The target is a 4-fold beta flower domain-containing protein from Chloroflexota, and the sequence used may be just one domain of it.

Target sequence: MRGLIDRKGEQIGYFVGDKLYTMDGEYTGRLEGEYIVNLAGERVWRVVGQGVYSLDQSETIGYISGAPLEHDD

The binder was a 125-residue nanobody, numbered here sequentially along its chain rather than by an antibody scheme.

Starting nanobody: QVQLQESGGGTVQPGGSLKLSCSAAPEIFSLRSFAGWFRQAPGQEREFVAGILGLLNNTYYADSVKGRFTISRDNAMNAVYLQMNSVKAEDTAVYYCAAKRSLRRSYSPESFDYWGQGTQVTVSS

The two are predicted to dock like this:
Amino acid sequence: MRGLIDRKGEQIGYFVGDKLYTMDGEYTGRLEGEYIVNLAGERVWRVVGQGVYSLDQSETIGYISGAPLEHDD
Amino acid sequence: QVQLQESGGGTVQPGGSLKLSCSAAPEIFSLRSFAGWFRQAPGQEREFVAGILGLLNNTYYADSVKGRFTISRDNAMNAVYLQMNSVKAEDTAVYYCAAKRSLRRSYSPESFDYWGQGTQVTVSS
């Protein structure tokens, strides 16, 4: 399970597959390609690698914590 | 000190428009906040009008105002606005700006941590 972590290092949400939830379990948005979209389908943030930025990339929102590594195989 | 400050209240004719503003320190209107507007008419409970979730700016409206009111947020100004269009006599109330440090979507007034002092909106001929 990947977390959405803000600039202060606090987890503010989590992903189940492409769906983004608040820490209270409410569906609030989703990953769509390189973007996070809200419930209205509006692109709000852009994802580059693990980083999450405003659409014009002038602000860092936070980052997506990694999924568990698959190297145990 | 003052953490939420409303402005824009006044008298408006039925069918008219009015824009309310609420300004705050940045930590109040943050990614981890839910902010919005409540109203209270004489003899009634304080009721939820509109809210905006800091995470992804999802918006939520009471059924009685959907299609007529619009909530928005300006991160540069640290402000939340309520655009009231097509106002009706039943919109007459004291309007309160409110916020909480939680992304939980509860419309109960008791769940909100910060409140403005209120601004009167009066819809009259």

The site on the target combines a largely hydrophobic strand surface, including Ile12, Leu20, Thr28, Ile36, Val44 and Trp45, with loops bearing Glu10, Asp24, Glu26, Asn38 and Leu39. All structures and outcomes described here are model predictions, not experimental results. Each round was built on the best design so far, called the reference, and compared with it.

## Round 1: L31D/N58L

The predicted effect of L31D/N58L on binding was strongly unfavorable. In CDR1, Leu31 had rested on target Ile12 and Trp45, whereas Asp31 kept only Trp45. In CDR2, Asn58 had hydrogen-bonded to target Thr28 and the backbones of Thr28 and Leu39; Leu58 merely lay against Thr28, and the binder's Leu56 lost its backbone bond to target Asn38. Either a charge on a hydrophobic surface or the missing hydrogen bonds could account for the loss.

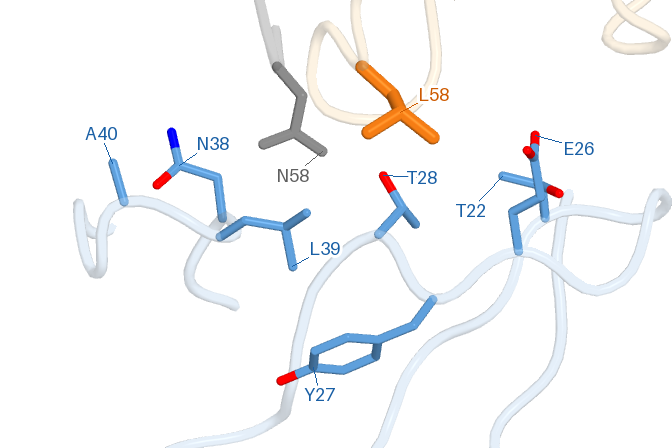
N58L near target Thr28, Asn38 and Leu39, with the old side chain gray, the new one orange and target residues blue. In every panel, a dashed line is a polar contact in that particular model; the discussion ignores those that don't recur across predictions.

## Round 2: R101K

Under R101K, the predicted affinity did not move appreciably. Neither arginine nor lysine at this CDR3 position made a lasting contact with the target, and the positive charge was conserved. The starting design remained the reference.

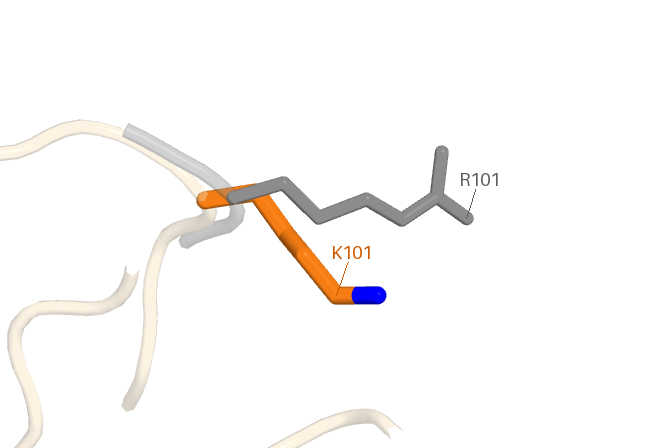
R101K, with no target residue near enough to be drawn.

## Round 3: R32Q/L56I

Compared with the reference, the binder carrying R32Q/L56I showed a large loss of predicted affinity. Arg32 in CDR1 had formed a salt bridge with target Glu10 and leaned on Ile12. Leu56 in CDR2 had nestled among target Leu20, Thr28, Ile36, Asn38, Val44 and Trp45. The variant could not be placed reliably, so its contacts were unknown, and this round alone could not divide the blame between lost charge and altered shape.

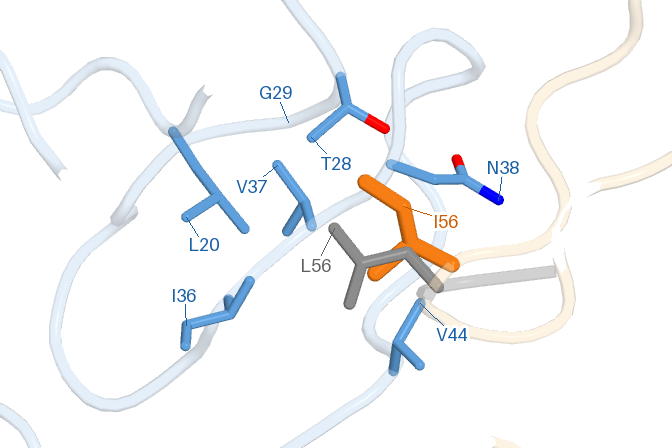
L56I among target Leu20, Thr28, Ile36, Asn38 and Val44.

## Round 4: L31S/R32E/L103H/R104S

Modeled next was L31S/R32E/L103H/R104S, which appeared to impair binding. Ser31 only grazed target Ile12, and Glu32 put a negative charge beside target Glu10, replacing a salt bridge with likely repulsion. In CDR3, His103 gave up the leucine's contact with target Thr22, and Ser104 lost the arginine's salt bridge to target Asp24. New hydrogen bonds, from binder Ser102 to Asp24 and from the binder's Leu55 backbone to target Thr28, evidently did not compensate.

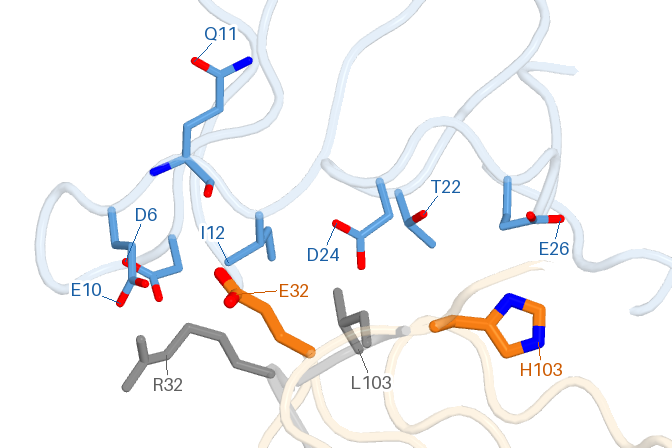
R32E and L103H with target Asp6, Glu10, Ile12, Thr22, Asp24 and Glu26.

## Round 5: R32Q/L56F

With R32Q/L56F, predicted binding deteriorated sharply against the reference, and no trustworthy arrangement of the complex emerged. An aromatic ring may be too bulky for the space Leu56 occupied by target Ile36, Val44 and Trp45, but the accompanying loss of charge at binder position 32 left that unproven.

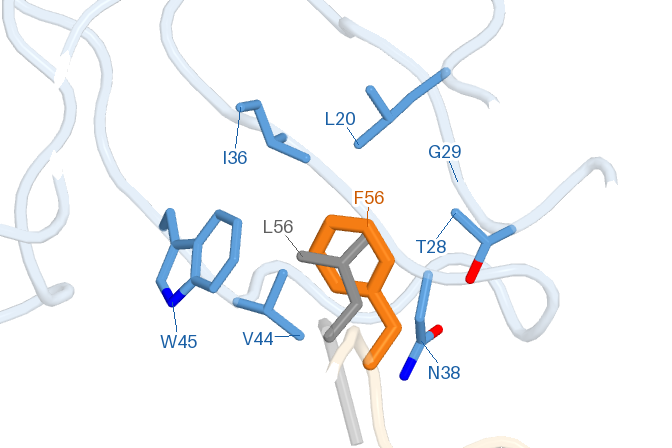
L56F beside target Leu20, Ile36, Val44 and Trp45.

## Round 6: N58S/R104K

Binding after N58S/R104K was predicted to be far worse than that of the reference. Again the binding mode was too uncertain to read. Lysine retained the charge that binder Arg104 had offered target Asp24, while serine probably could not span from target Thr28 to Leu39 as Asn58 had. That made position 58 the likelier culprit, though it was not tested alone.

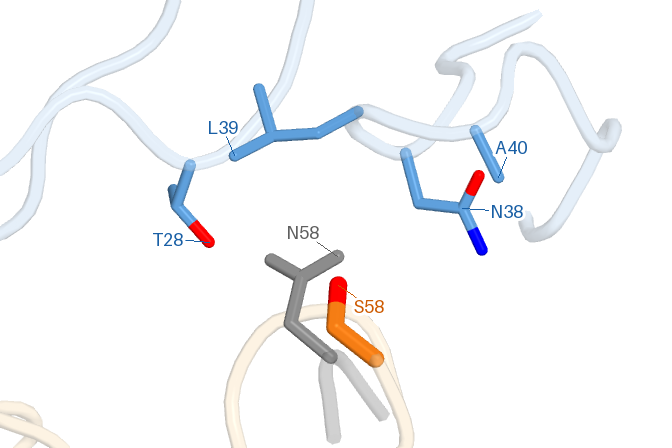
N58S near target Thr28, Asn38 and Leu39.

## Round 7: L55F

L55F had essentially no effect on predicted binding. Leu55 in CDR2 had covered target Ile12, Thr28 and Trp45, and the phenylalanine extended this to Leu4, Gly13, Leu20 and Thr22. However, binder Leu31 lost touch with target Trp45, and binder Leu56 with target Leu20. The ring seemed to take surface from its neighbors, which may explain the lack of a net gain.

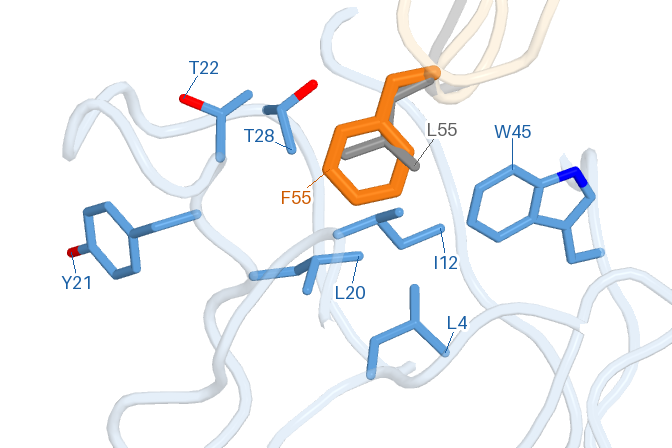
L55F with target Leu4, Ile12, Leu20, Thr22, Thr28 and Trp45.

## Round 8: R104Q

Under R104Q, the computed affinity stayed about where it was. The arginine's salt bridge to target Asp24 disappeared, and the glutamine hardly reached that residue. The ion pair therefore seemed to contribute little, as is common where water competes for charged groups. This strengthened the suspicion of N58S in round 6.

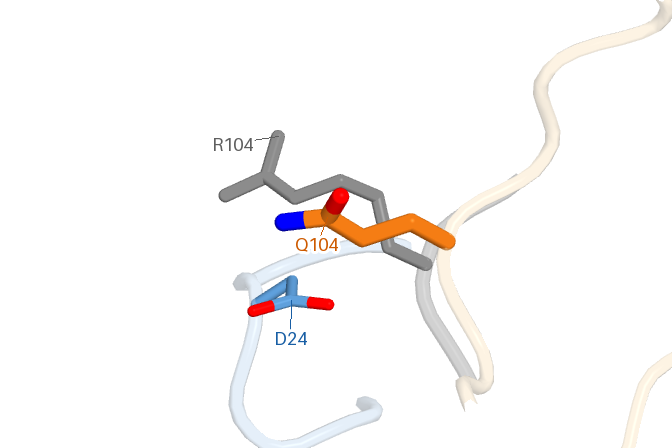
R104Q next to target Asp24.

## Round 9: L56I

Relative to the reference, still the starting design, the binder carrying L56I alone showed a large drop in predicted affinity and no dependable placement on the target. Isoleucine matches leucine in size and hydrophobicity but branches closer to the backbone. That shape presumably fitted poorly against target Ile36, Val44 and Trp45, or disturbed the backbone bond to target Asn38. This substitution was enough to explain round 3.

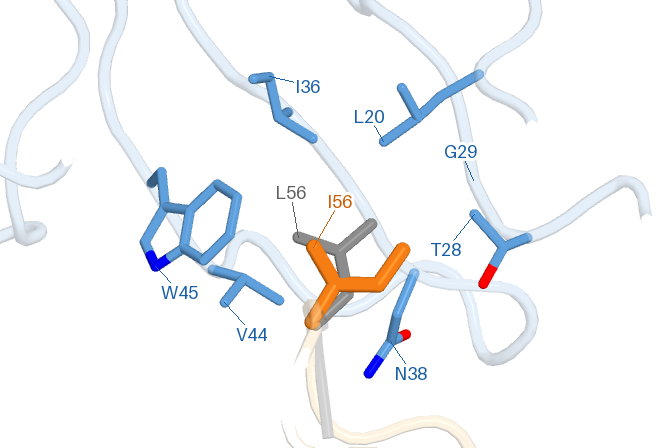
L56I with target Leu20, Thr28, Ile36, Asn38, Val44 and Trp45.

## Round 10: L55Y

In the model, L55Y appeared to leave binding unaffected. The tyrosine kept the leucine's contacts, reached target Leu20 and hydrogen-bonded to the backbone of target Ile12. As with phenylalanine, binder Leu56 lost Leu20. Position 55 thus had room for a ring but seemed to earn nothing from it.

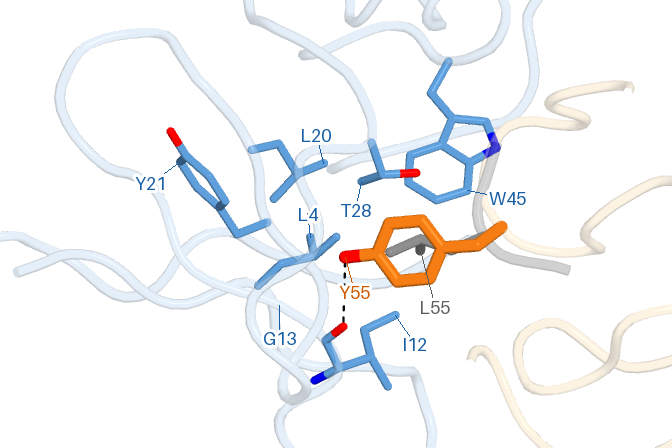
L55Y with target Ile12, Gly13, Leu20, Thr28 and Trp45.

## Round 11: L53S/D113A

With L53S/D113A, predicted binding improved, and this design became the reference. Leu53 in CDR2 had only brushed target Thr22 and Thr28, Ser53 made no stable contact, and position 113 in CDR3 made none before or after. Binder Arg105 gained a backbone hydrogen bond to target Glu26. The benefit was probably indirect, perhaps from resettled loops or less negative charge near an acidic target, and neither substitution could be credited alone.

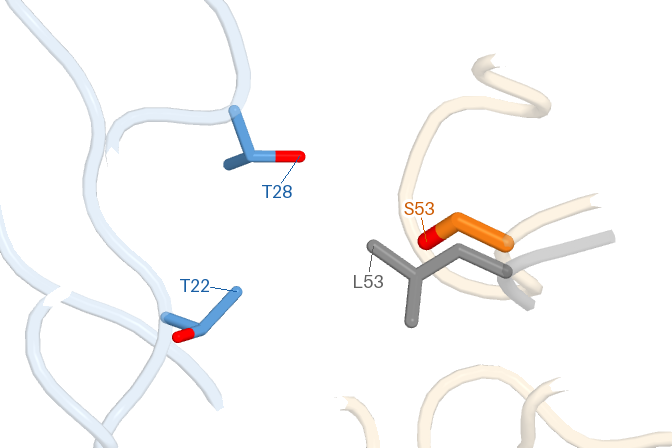
L53S near target Thr22 and Thr28.

## Round 12: E27R/R32G/L56F/Y60L

Binding after E27R/R32G/L56F/Y60L was predicted to be much worse than that of the new reference, with no reliable complex to inspect. Binder Glu27 had held no steady contact, and Tyr60 had only skimmed target Leu39. Glycine, however, removed the salt bridges Arg32 now made with target Asp6 and Glu10, and phenylalanine again replaced the closely fitted Leu56. Those two were the more plausible causes.

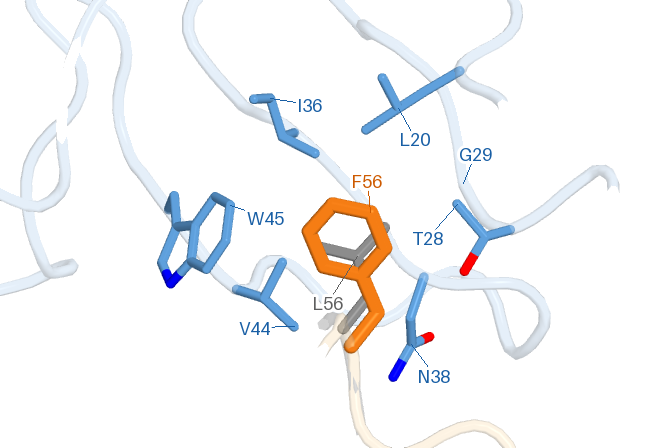
L56F among target Thr28, Ile36, Asn38, Val44 and Trp45.

## Round 13: L55I/A113S

The computed effect of L55I/A113S was roughly neutral, and the pair was not kept. In the reference, Leu55 lay on target Ile12 and Trp45; Ile55 lay on Thr28 and Trp45, trading one partner for another. Ser113, like the alanine, did not engage the target. The branching that had been so costly at binder position 56 seemed acceptable one residue earlier.

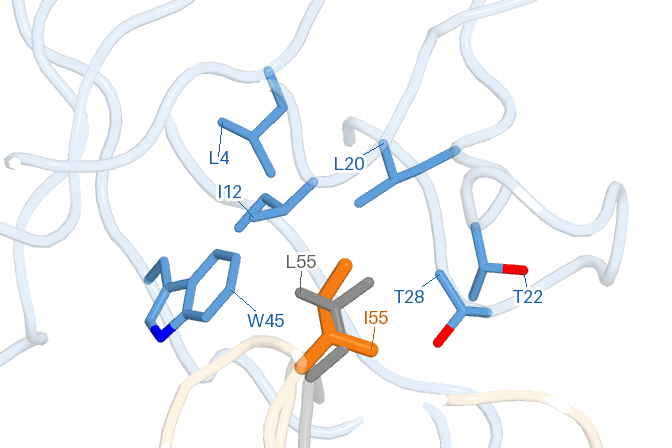
L55I with target Ile12, Thr28 and Trp45.

## Round 14: R32H/L55I/S106D/Y107F

Under R32H/L55I/S106D/Y107F, the predicted affinity moved upward, and all four were carried into the new reference. His32 still lay against target Glu10 and Ile12 but lacked the arginine's salt bridges, so these were evidently dispensable here. Ile55 shifted toward target Thr28 as before. Positions 106 and 107 in CDR3 stayed clear of the target, yet neighboring Arg105 gained a hydrogen bond to the backbone of target Tyr27. A better-seated CDR3 was one possible explanation, although no substitution was isolated.

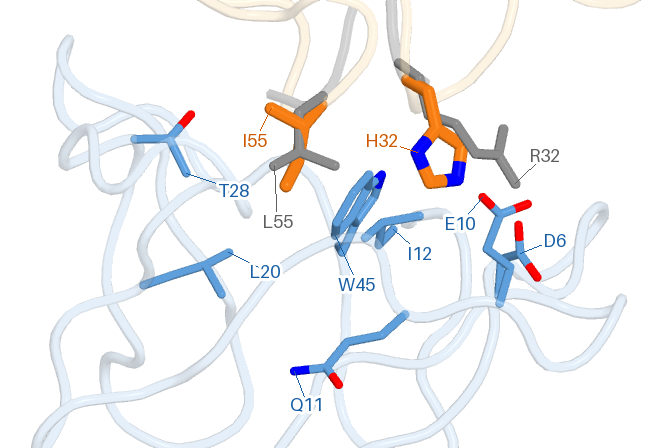
L55I and R32H with target Asp6, Glu10, Ile12, Thr28 and Trp45.

## Round 15: H32R/S53L/I55L/F107Y

Against that reference, the binder carrying H32R/S53L/I55L/F107Y showed a loss of predicted affinity, and it was set aside. All four were returns to starting residues. Arg32 regained its salt bridge to target Glu10, Leu53 again brushed target Thr22 and Thr28, Leu55 moved back to target Ile12, and Tyr107 made no steady contact. Binder Arg105 lost its bond to target Tyr27 even though Asp106 remained, suggesting that the aspartate was not sufficient to hold it.

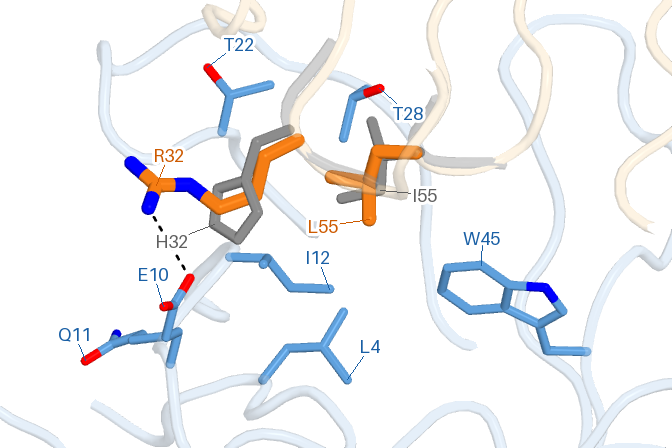
I55L and H32R with target Glu10, Ile12, Thr28 and Trp45.

## Round 16: F34V

Modeled on its own, F34V appeared to enhance binding and was kept. Neither phenylalanine nor valine at this CDR1 position had a persistent target contact, so the contacts did not explain the gain. The smaller side chain may have let the nearby loops settle differently.

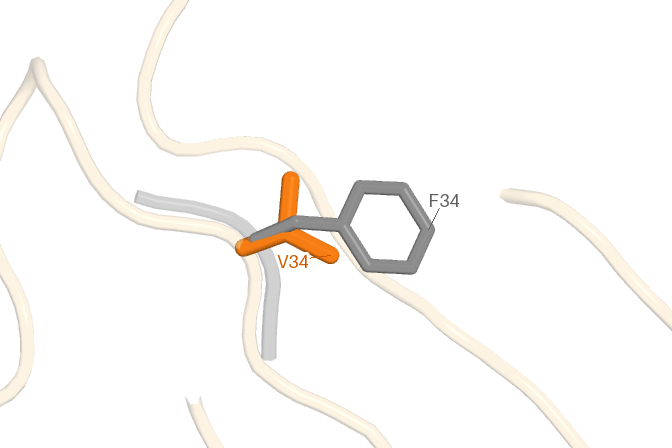
F34V, with no target residue close enough to be shown.

## The final design and its target

The best design overall came from round 16 and carried R32H/F34V/L53S/L55I/S106D/Y107F/D113A. It was predicted to bind far better than the starting nanobody, with a confidently modeled interface.

Final nanobody: QVQLQESGGGTVQPGGSLKLSCSAAPEIFSLHSVAGWFRQAPGQEREFVAGISGILNNTYYADSVKGRFTISRDNAMNAVYLQMNSVKAEDTAVYYCAAKRSLRRDFSPESFAYWGQGTQVTVSS

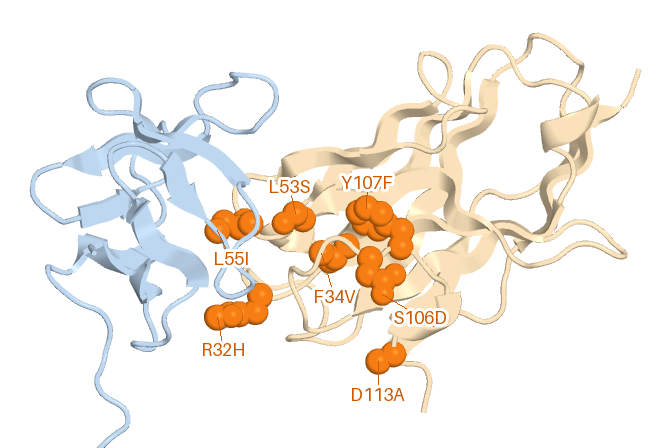
The whole final complex, with the target pale blue, the binder pale orange and side chains that differ from the start as orange spheres.

The predictions favor a binder anchored by CDR2. Position 56 wants leucine, seated against target Ile36, Val44 and Trp45 with its backbone bonded to Asn38. Position 58 appears to need asparagine to link target Thr28 and Leu39, although it was only ever changed alongside other residues. Beside them, hydrophobic side chains at binder positions 31 and 55 cover target Ile12 and Trp45. Leucine suited 31, while 55 accepted aliphatic and aromatic residues alike.

Around that core, the predictions favor a polar rim. In the final model, binder His32 hydrogen-bonded to target Asp6 and Glu10, Glu27 paired with target Lys8, and Arg105 engaged target Glu26 and the Tyr27 backbone. Binder Leu103 and Arg104 rested on target Thr22 and Asp24, though the charge at 104 seemed optional. Smaller residues away from the contact surface, Val34 and possibly Ser53, were also favored.

The clearest thing to avoid is reshaping binder Leu56, even to isoleucine. With less certainty, the predictions also disfavor replacing Asn58, making position 31 polar, or pointing an acidic side chain from position 32 toward target Glu10.